# Substitutions in a minibinder against a Chitinophaga Rho-binding antiterminator

The target is a Rho-binding antiterminator from Chitinophaga, and the binder is a helical miniprotein of 74 residues.

Target sequence: MNNSKITYTPIDCNYYDRLEAWATGQILCHIIFKSTPLQGDLSTYDGYIKNLFTINGEEFMELDNGRHLRLDQLVSVNGIALVQNQCKI

Starting binder: NEAIYKYFYLKEQLLIEMIKALNAGDKKSLNFYIEKFKKVSRFMRLKFPEEYQKNKPEYKKLVKKRREIVKLVQ

Backbone model:
């Protein structure tokens, strides 16, 4: 049952802040991600986060190879596992 | 007169409160203001995505100031 677009739940504020720091600092990232949000086969990428952006309440990263990932596709970045929203309020 | 500017103002006030907490040695308040800053940042990105993108340099400037304060605690 993976033929529907999965509703996005924002990632944890602290995790997003970490992604922003890596993007701004031009830090090489080892990114592990799923082919679809929350599901799918694992892929890896080594490179830079070129941009972080938001469209219609969904948060994305653009990689330096031009690829876009919705942030809930992430499994880990630089060995730090994705954390779903734990920001109260 | 963009709506997002009141949230930039709020973030500037949070930075002031962080500095006050740091100078007082009040780590609990400092962490509270840091977390609130991050929550306001998320709110701005999700609720005002076009204004956020247009004003991204100012957004990044305030995030940089917050990170410098955090470095002083570590």
């Amino acid at each position: 049952m993976n033929n529907s677009k999965i509703t996005y739940t924002p990632i944890d504020c602290n995790y997003y802040d970490r992604l922003e720091a890596w993007a701004t600092g031009q830090i090489l990232c080892h990114i592990i991600f799923k082919s679809t949000p929350l599901q799918g086969d694992l892929s890896t990428y080594d490179g830079y986060i070129k941009n972080l952006f938001t469209i219609n309440g969904e948060e994305f990263m653009e990689l330096d190879n031009g690829r876009h990932l919705r942030l809930d596709q992430l499994v880990s970045v630089n060995g730090i596992a994705l954390v779903q929203n734990q920001c109260k309020i | 007169n963009e709506a997002i500017y009141k949230y930039f103002y709020l973030k500037e006030q949070l930075l002031i409160e962080m500095i006050k907490a740091l100078n007082a040695g009040d780590k609990k308040s400092l962490n509270f203001y840091i977390e609130k800053f991050k929550k306001v940042s998320r709110f701005m990105r999700l609720k005002f995505p076009e204004e956020y993108q247009k004003n991204k340099p100012e957004y990044k400037k305030l995030v940089k100031k917050r990170r410098e304060i955090v470095k002083l605690v570590q």

The site on the target comprises a helical face (Cys13, Asn14, Tyr16, Asp17, Glu20, Ala21), the loop preceding it, the strands and turn from Asn51 to Glu59, and a C-terminal loop (Asn85 to Ile89). The binder meets it with helices 2 and 3.

All structures and effects described here come from computation, not experiment. Each variant is built on the running best, initially the starting binder, and compared with it. Substitutions are carried forward only where stated.

## Lys38Arg

Binder Lys38, in helix 2, hydrogen-bonds to target Asn14 and lies against target Asp17. The predicted effect of Lys38Arg on affinity is detrimental. The variant cannot be placed reliably on the target. Since the charge is conserved, the larger guanidinium group may be what fits poorly.

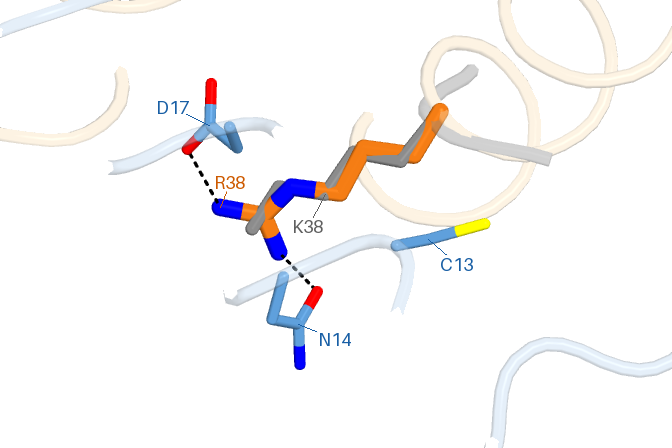
Lys38Arg, with the old side chain in gray, the new one in orange, and target Cys13, Asn14 and Asp17 in blue. These views use one predicted model apiece and draw its polar contacts as dashes; some don't hold up in repeat predictions, and the text doesn't count them.

## Lys39Gln

Binder Lys39 rests against target Cys87 and Lys88 and hydrogen-bonds to the backbone of the latter. The Lys39Gln variant is expected to bind much more weakly than the running best. No dependable complex emerges, so a weakened hold on the C-terminal loop in this background is only a possibility.

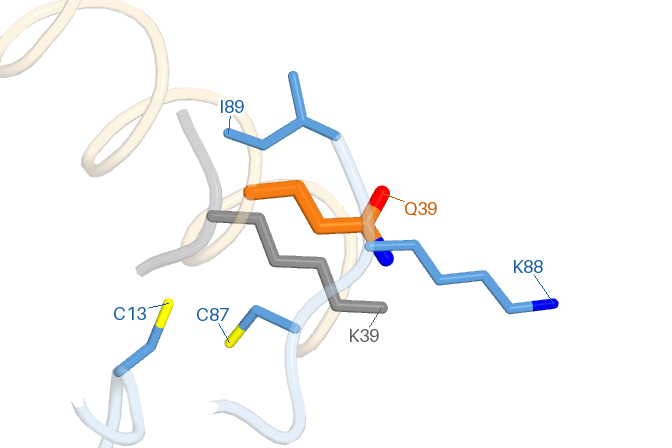
Lys39Gln beside target Cys13, Cys87, Lys88 and Ile89.

## Arg45Phe

Consider Arg45Phe, which replaces a helix 2 arginine that lies against target Tyr16 and forms a salt bridge with target Glu59. It is predicted to hurt binding greatly. The bound arrangement is uncertain, but a phenyl ring offers no charge to pair with the glutamate, which probably contributes.

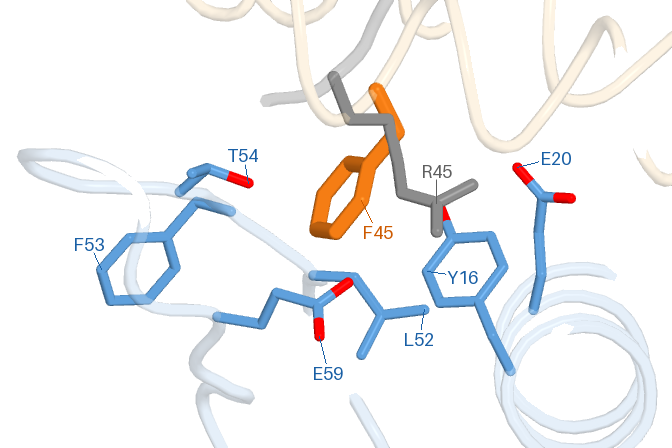
Arg45Phe among target residues including Tyr16, Thr54 and Glu59.

## Gln53Phe + Arg67Tyr

In binder helix 3, Gln53 only grazes target Leu52 and Phe53. Binder Arg67 forms salt bridges with target Asp17 and Glu20, hydrogen-bonds to the Asp17 backbone and contacts target Ala21. The computed effect of the pair on affinity is detrimental. No trustworthy binding mode is found. Losing the salt bridges is a plausible cause, although the two substitutions cannot be separated.

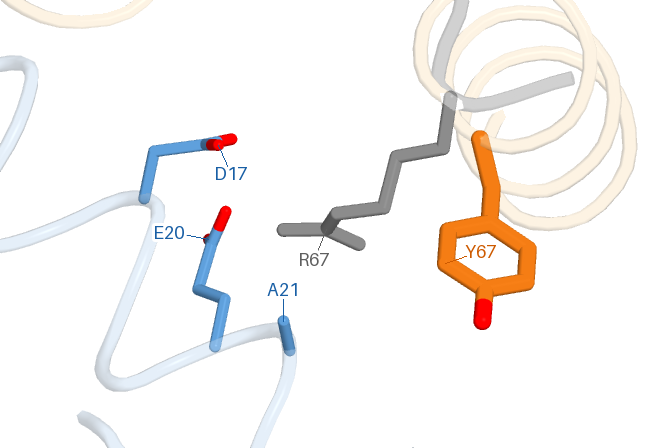
Arg67Tyr, with the variant superposed on the earlier design's pose, near target Asp17, Glu20 and Ala21.

## Glu35Gln

Binder Glu35, in helix 2, hydrogen-bonds to target Asn14. The Glu35Gln variant is predicted to bind far more strongly than the running best, and the substitution is carried forward.

Glutamine keeps the hydrogen bond, while binder Lys39 loses its packing against target Lys88, so the contacts do not explain the gain. A likely reason is electrostatic: an amide of nearly the same shape removes a negative charge facing a target region that includes Asp12 and Asp17.

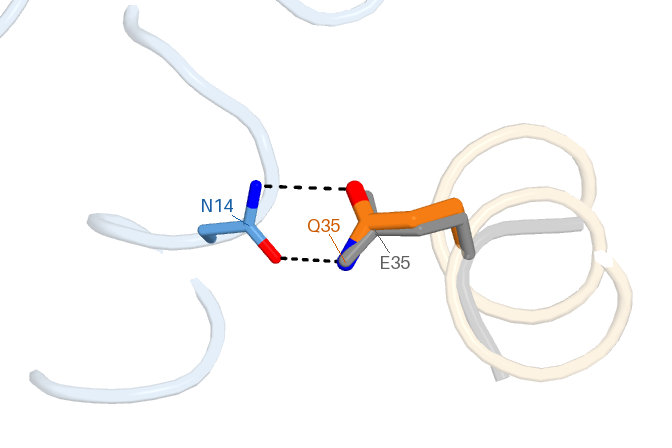
Glu35Gln next to target Asn14.

## Lys38Phe + Tyr52Asn

In the running best, binder Lys38 contacts target Cys13, Asn14 and Asp17, with a hydrogen bond to the asparagine and a salt bridge to the aspartate. Binder Tyr52 just brushes target Glu20. Taken together, Lys38Phe + Tyr52Asn hurts modelled binding severely.

Neither new residue makes a lasting contact, and the binder shifts. Its Arg42 leaves target Cys13 for the Ile11 backbone, Tyr16 and Glu59, while its Gln35 and Arg45 lose target Asn14 and Tyr16, respectively. Removal of the lysine's polar bonds may be responsible, but position 52 could also contribute.

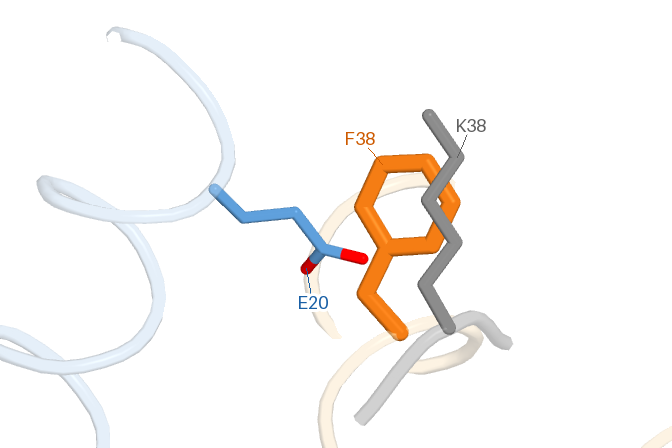
Lys38Phe, with the previous binder superposed on the new pose and target Glu20 drawn.

## Lys38His

Binder Lys38, with its bonds to target Asn14 and Asp17, is here changed alone. The expected effect of Lys38His on affinity is strongly detrimental. The model gives no reliable placement. Histidine is shorter and mostly uncharged, and together with the arginine result this suggests that both the charge and the slender shape of lysine matter.

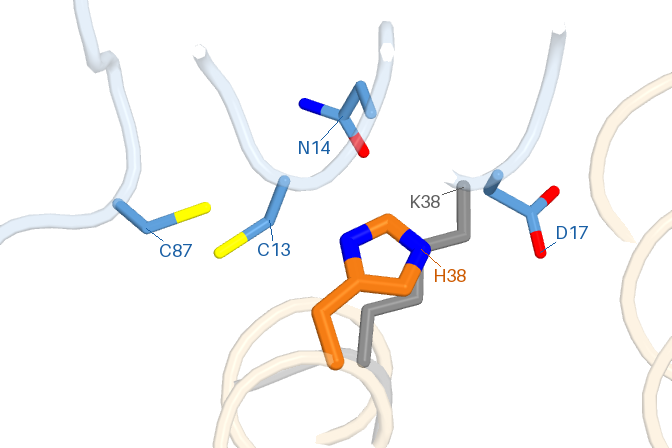
Lys38His near target Cys13, Asn14, Asp17 and Cys87.

## Leu46Phe + Lys56Ile

Binder Leu46, in helix 2, sits against target Pro10, Gly57 and Glu59, while binder Lys56, in helix 3, only skims target Asn51 and Leu52 in this background. The Leu46Phe + Lys56Ile variant is predicted to bind far more weakly than the running best.

Phe46 retains the leucine's partners and adds target Thr54, whereas Ile56 has no stable partner. The ring may be too bulky, or the lysine's amino group may be missed; the pair does not distinguish these explanations.

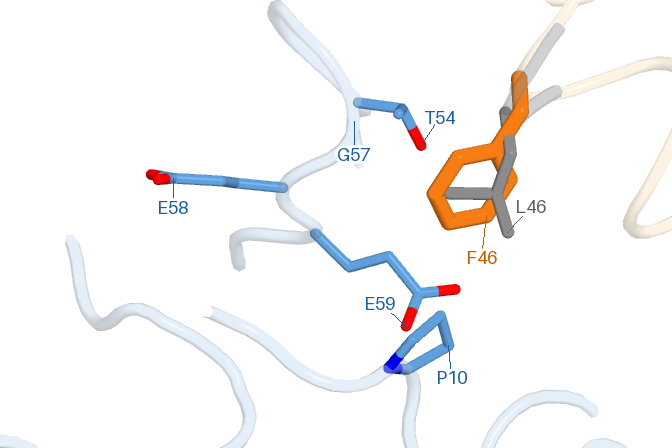
Leu46Phe with target Pro10, Thr54, Gly57, Glu58 and Glu59.

## Lys56His

Consider Lys56His, which alters only the binder lysine lying loosely by target Asn51 and Leu52. It is predicted to hurt binding. Histidine finds no steady contact and the binder moves: its Gln35 and Lys38 lose their hydrogen bonds to target Asn14, and Lys38 no longer lies against target Asp17. New contacts, from binder Lys39 to target Asp17 and from binder Arg42 to target Ile11 and Tyr16, apparently do not compensate. The long lysine may help to hold the binder in register.

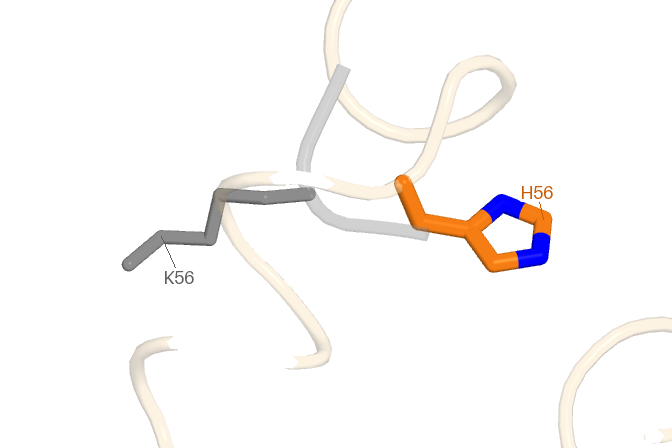
Lys56His, with the previous binder superposed on the new pose and no target residue near enough to draw.

## Pro49Ser

Binder Pro49, at the start of helix 3, makes marginal contact with target Thr54. The predicted effect of Pro49Ser on affinity is beneficial, and it joins Glu35Gln in the running best.

Serine settles against target Thr54 and hydrogen-bonds to the backbone of target Gly57. Binder Tyr52 and Gln53 gain packing against target Thr54 and Phe53, respectively, although binder Tyr59 loses its packing against target Glu20. Unlike proline, serine can donate hydrogen bonds, which probably helps to seat this end of the helix on the target's strands and turn.

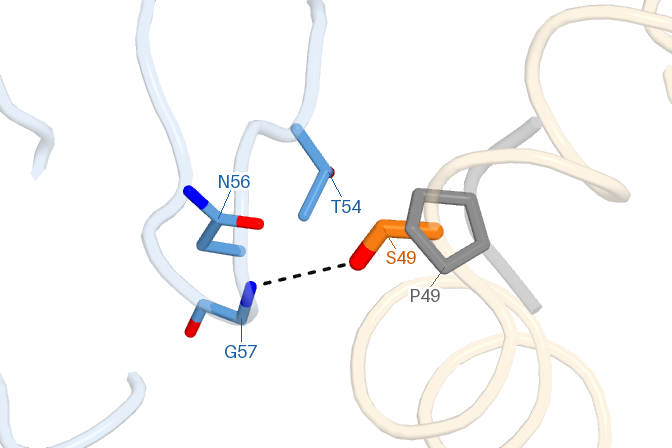
Pro49Ser beside target Thr54, Asn56 and Gly57.

## Val63Leu

Binder Val63, in helix 3, scarcely reaches target Glu20. The Val63Leu variant is expected to show much weaker binding than the running best. No credible complex is obtained. The longer side chain might crowd the region where binder Tyr59 and Arg67 engage that glutamate.

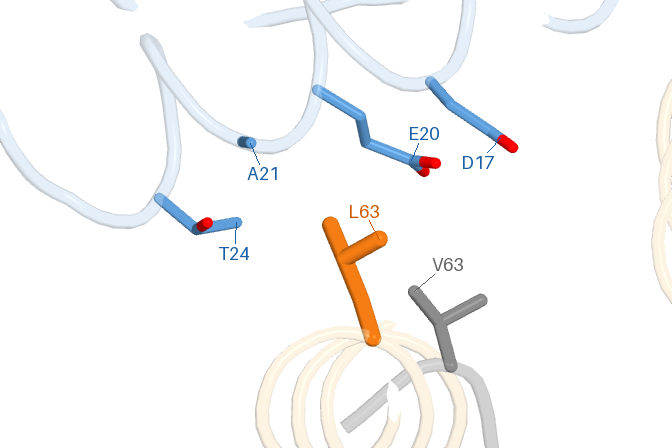
Val63Leu facing target Asp17, Glu20, Ala21 and Thr24.

## Lys56Leu

Binder Lys56 now hydrogen-bonds to target Asn51 and to the backbone of target Leu52. Exchanging it for leucine is computed to hurt binding greatly. Leucine makes no persistent contact, and added packing elsewhere (binder Lys39 with target Ile89, binder Arg67 with target Glu20) does not rescue the variant. In line with the isoleucine and histidine variants, this strand seems to need a long hydrogen-bond donor.

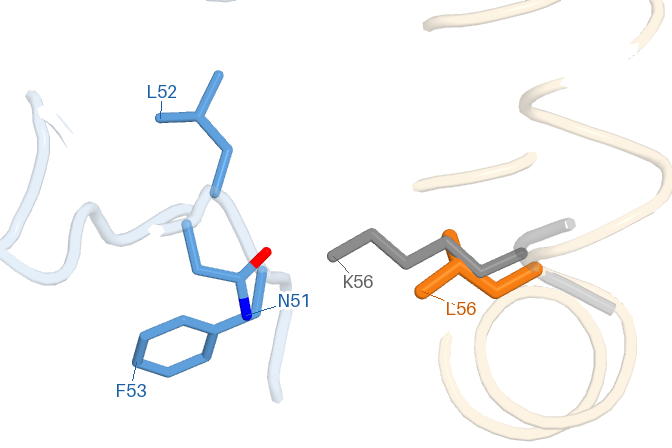
Lys56Leu near target Asn51, Leu52 and Phe53.

## Arg45Lys

Binder Arg45 still contacts target Tyr16 and pairs with target Glu59. The modelled effect of Arg45Lys on affinity is strongly detrimental. The variant has no well-defined position on the target. Positive charge alone appears insufficient, perhaps because lysine lacks the reach and the flat guanidinium group that let arginine serve both partners.

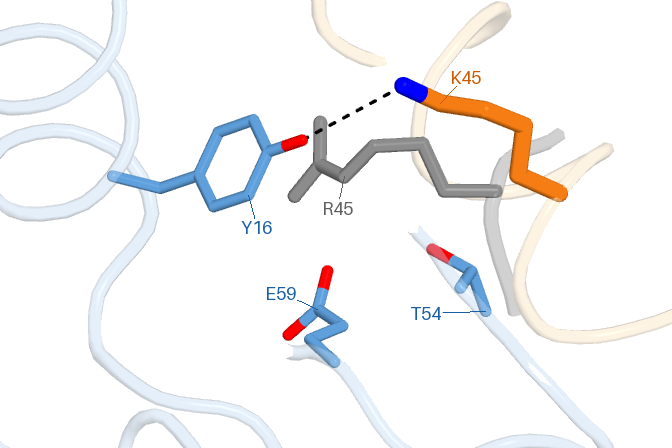
Arg45Lys with target Tyr16, Thr54 and Glu59.

## Arg45Ile

Isoleucine replaces the same binder arginine, the partner of target Tyr16 and Glu59. The Arg45Ile variant is predicted to bind far more weakly than the running best. Its contacts cannot be assigned with confidence, but a short, branched hydrocarbon cannot form the salt bridge, which likely accounts for part of the loss.

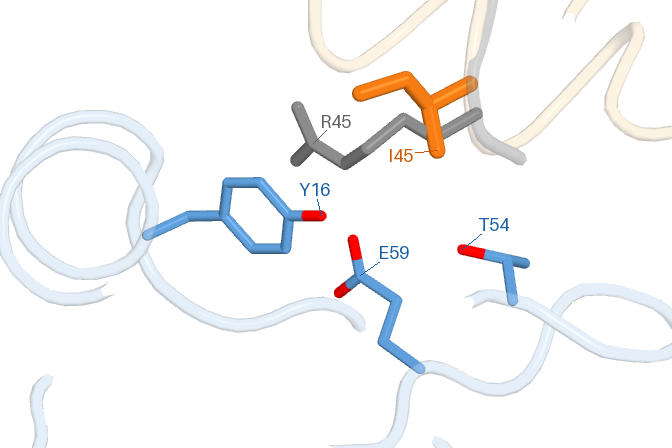
Arg45Ile beside target Tyr16, Thr54 and Glu59.

## Ser49Gly

Consider Ser49Gly, at the binder residue that touches target Thr54 and bonds to the target Gly57 backbone. It is expected to hurt binding severely. Glycine loses the hydrogen bond and only grazes the threonine, and binder Tyr52 loses its packing there too. The advantage of serine thus seems to lie in its own side chain and not simply in the absence of proline.

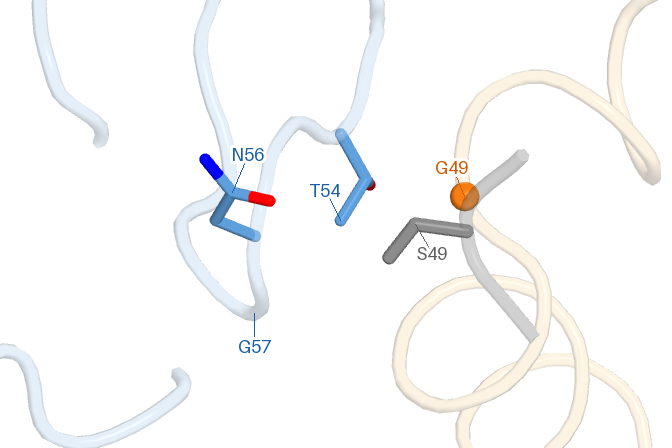
Ser49Gly next to target Thr54, Asn56 and Gly57.

## Arg67Lys

Binder Arg67 bridges target Asp17 and Glu20, bonds to the Asp17 backbone and rests on target Ala21. The predicted effect of Arg67Lys on affinity is strongly detrimental. Lysine makes only glancing contact with target Asp17 and Ala21, and binder Tyr59 loses its hydrogen bond to target Glu20. A single amino group presumably cannot span the two carboxylates as guanidinium does.

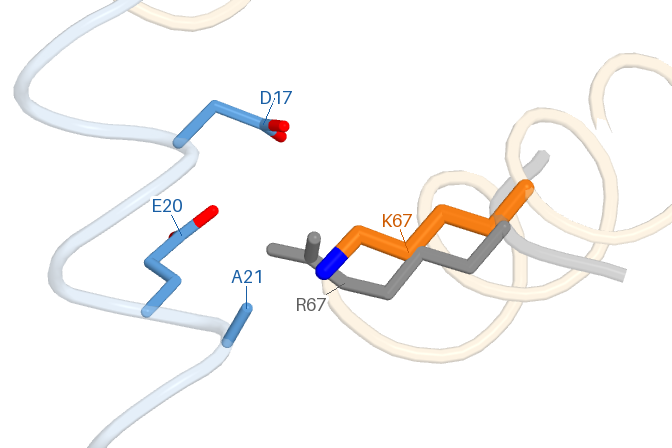
Arg67Lys facing target Asp17, Glu20 and Ala21.

## Arg45Leu

Leucine takes the place of binder Arg45 beside target Tyr16 and Glu59. The Arg45Leu variant is expected to bind much more weakly than the running best. The complex is again poorly defined. As with phenylalanine and isoleucine, hydrophobic surface appears to be no replacement for arginine's combination of packing and charge pairing.

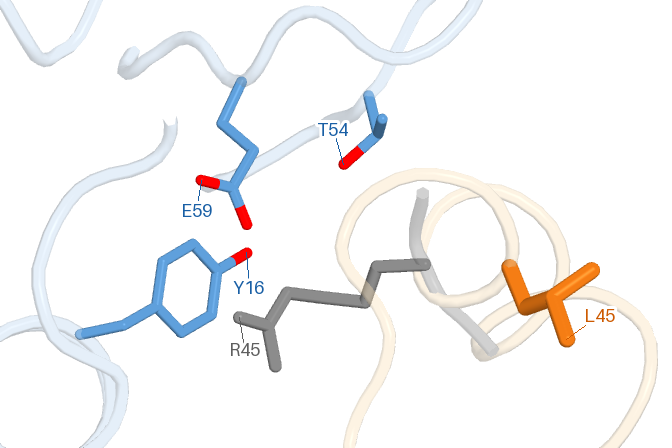
Arg45Leu, with the variant superposed on the earlier design's pose, near target Tyr16, Thr54 and Glu59.

## Lys39Arg

Consider Lys39Arg, at a binder position that now rests against target Cys87. It is predicted to leave binding about the same and is not carried forward. Arginine keeps that contact and also reaches target Ile89. The loop seems to accommodate a larger cation without any clear benefit.

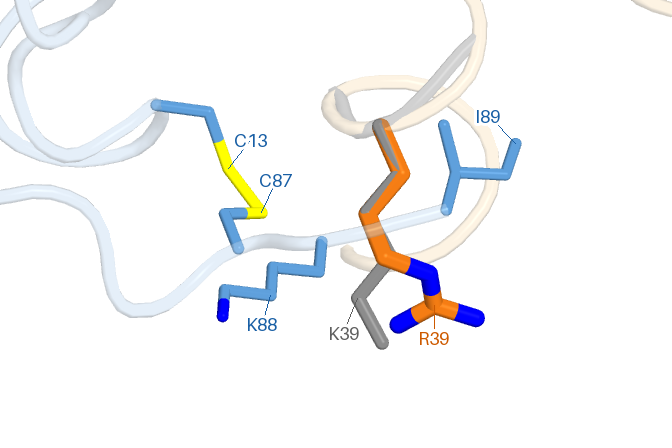
Lys39Arg with target Cys13, Cys87, Lys88 and Ile89.

## Lys39Gln + Arg42Gln

Binder Lys39 touches target Cys87. One helical turn along, binder Arg42 contacts target Pro10, Cys13 and Asn85 and hydrogen-bonds to the asparagine. The computed effect of the pair on affinity is beneficial, and both substitutions are kept.

Gln39 lies against target Cys87 and Ile89. Gln42 keeps the contact with target Cys13 and the bond to target Asn85, and adds a hydrogen bond to the target Ile11 backbone. Binder Gln35 loses its bond to target Asn14, and binder Lys38 its contact with target Cys13. Neutral amides may suit these largely uncharged partners, but neither substitution can be credited separately. Lys39Gln alone is predicted to be very damaging in the starting binder, so its effect probably depends on context.

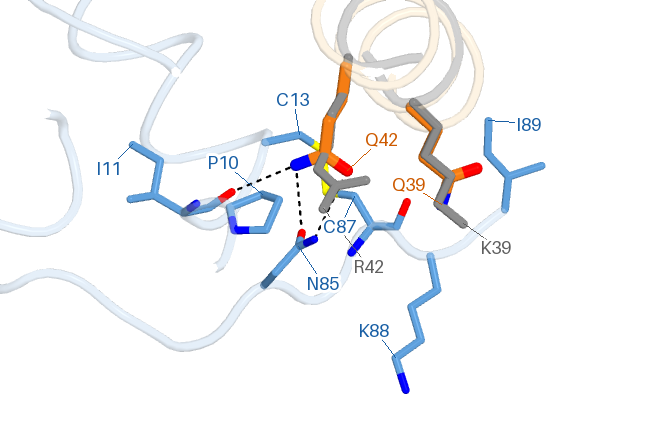
Lys39Gln + Arg42Gln among target residues including Ile11, Cys13, Asn85, Cys87 and Ile89.

## Glu35Gln + Lys39Gln + Arg42Gln + Pro49Ser

The best design overall carries these four substitutions. It is predicted to bind far more strongly than the starting binder, and its interface is modelled with confidence.

Final binder: NEAIYKYFYLKEQLLIEMIKALNAGDKKSLNFYIQKFKQVSQFMRLKFSEEYQKNKPEYKKLVKKRREIVKLVQ

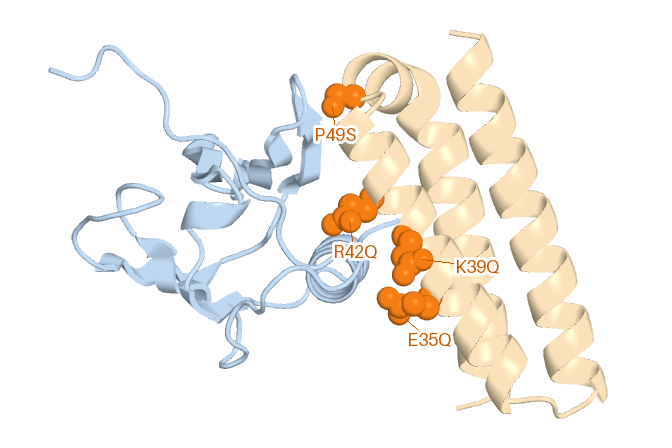
The whole final complex, with the target in pale blue, the binder in pale orange and the side chains that differ from the start as orange spheres.

## What the predictions favor

The predictions favor particular cations opposite the target's acidic residues: binder Lys38 at target Asn14 and Asp17, binder Arg45 at target Tyr16 and Glu59, and binder Arg67 across target Asp17 and Glu20. Binder Tyr59 and Arg66, which are not varied, support this network. At binder position 35, neutral glutamine is much preferred to glutamate.

Along the target's strands and turn, the models favor a small hydrogen-bond donor at binder position 49 (serine) and a long one at 56 (lysine), with packing from binder Leu46, Tyr52 and Gln53. Toward the target's terminal loops, they favor glutamines at binder positions 39 and 42 as a pair, beside the contact of binder Phe43 with target Ile89.

The predictions argue against exchanging lysine and arginine at binder positions 38, 45 and 67, against hydrophobic residues at 45 and 56, and against histidine at 38 or 56. They also disfavor glycine at 49 and leucine at 63, where even a residue with little contact appears to have limited room to grow.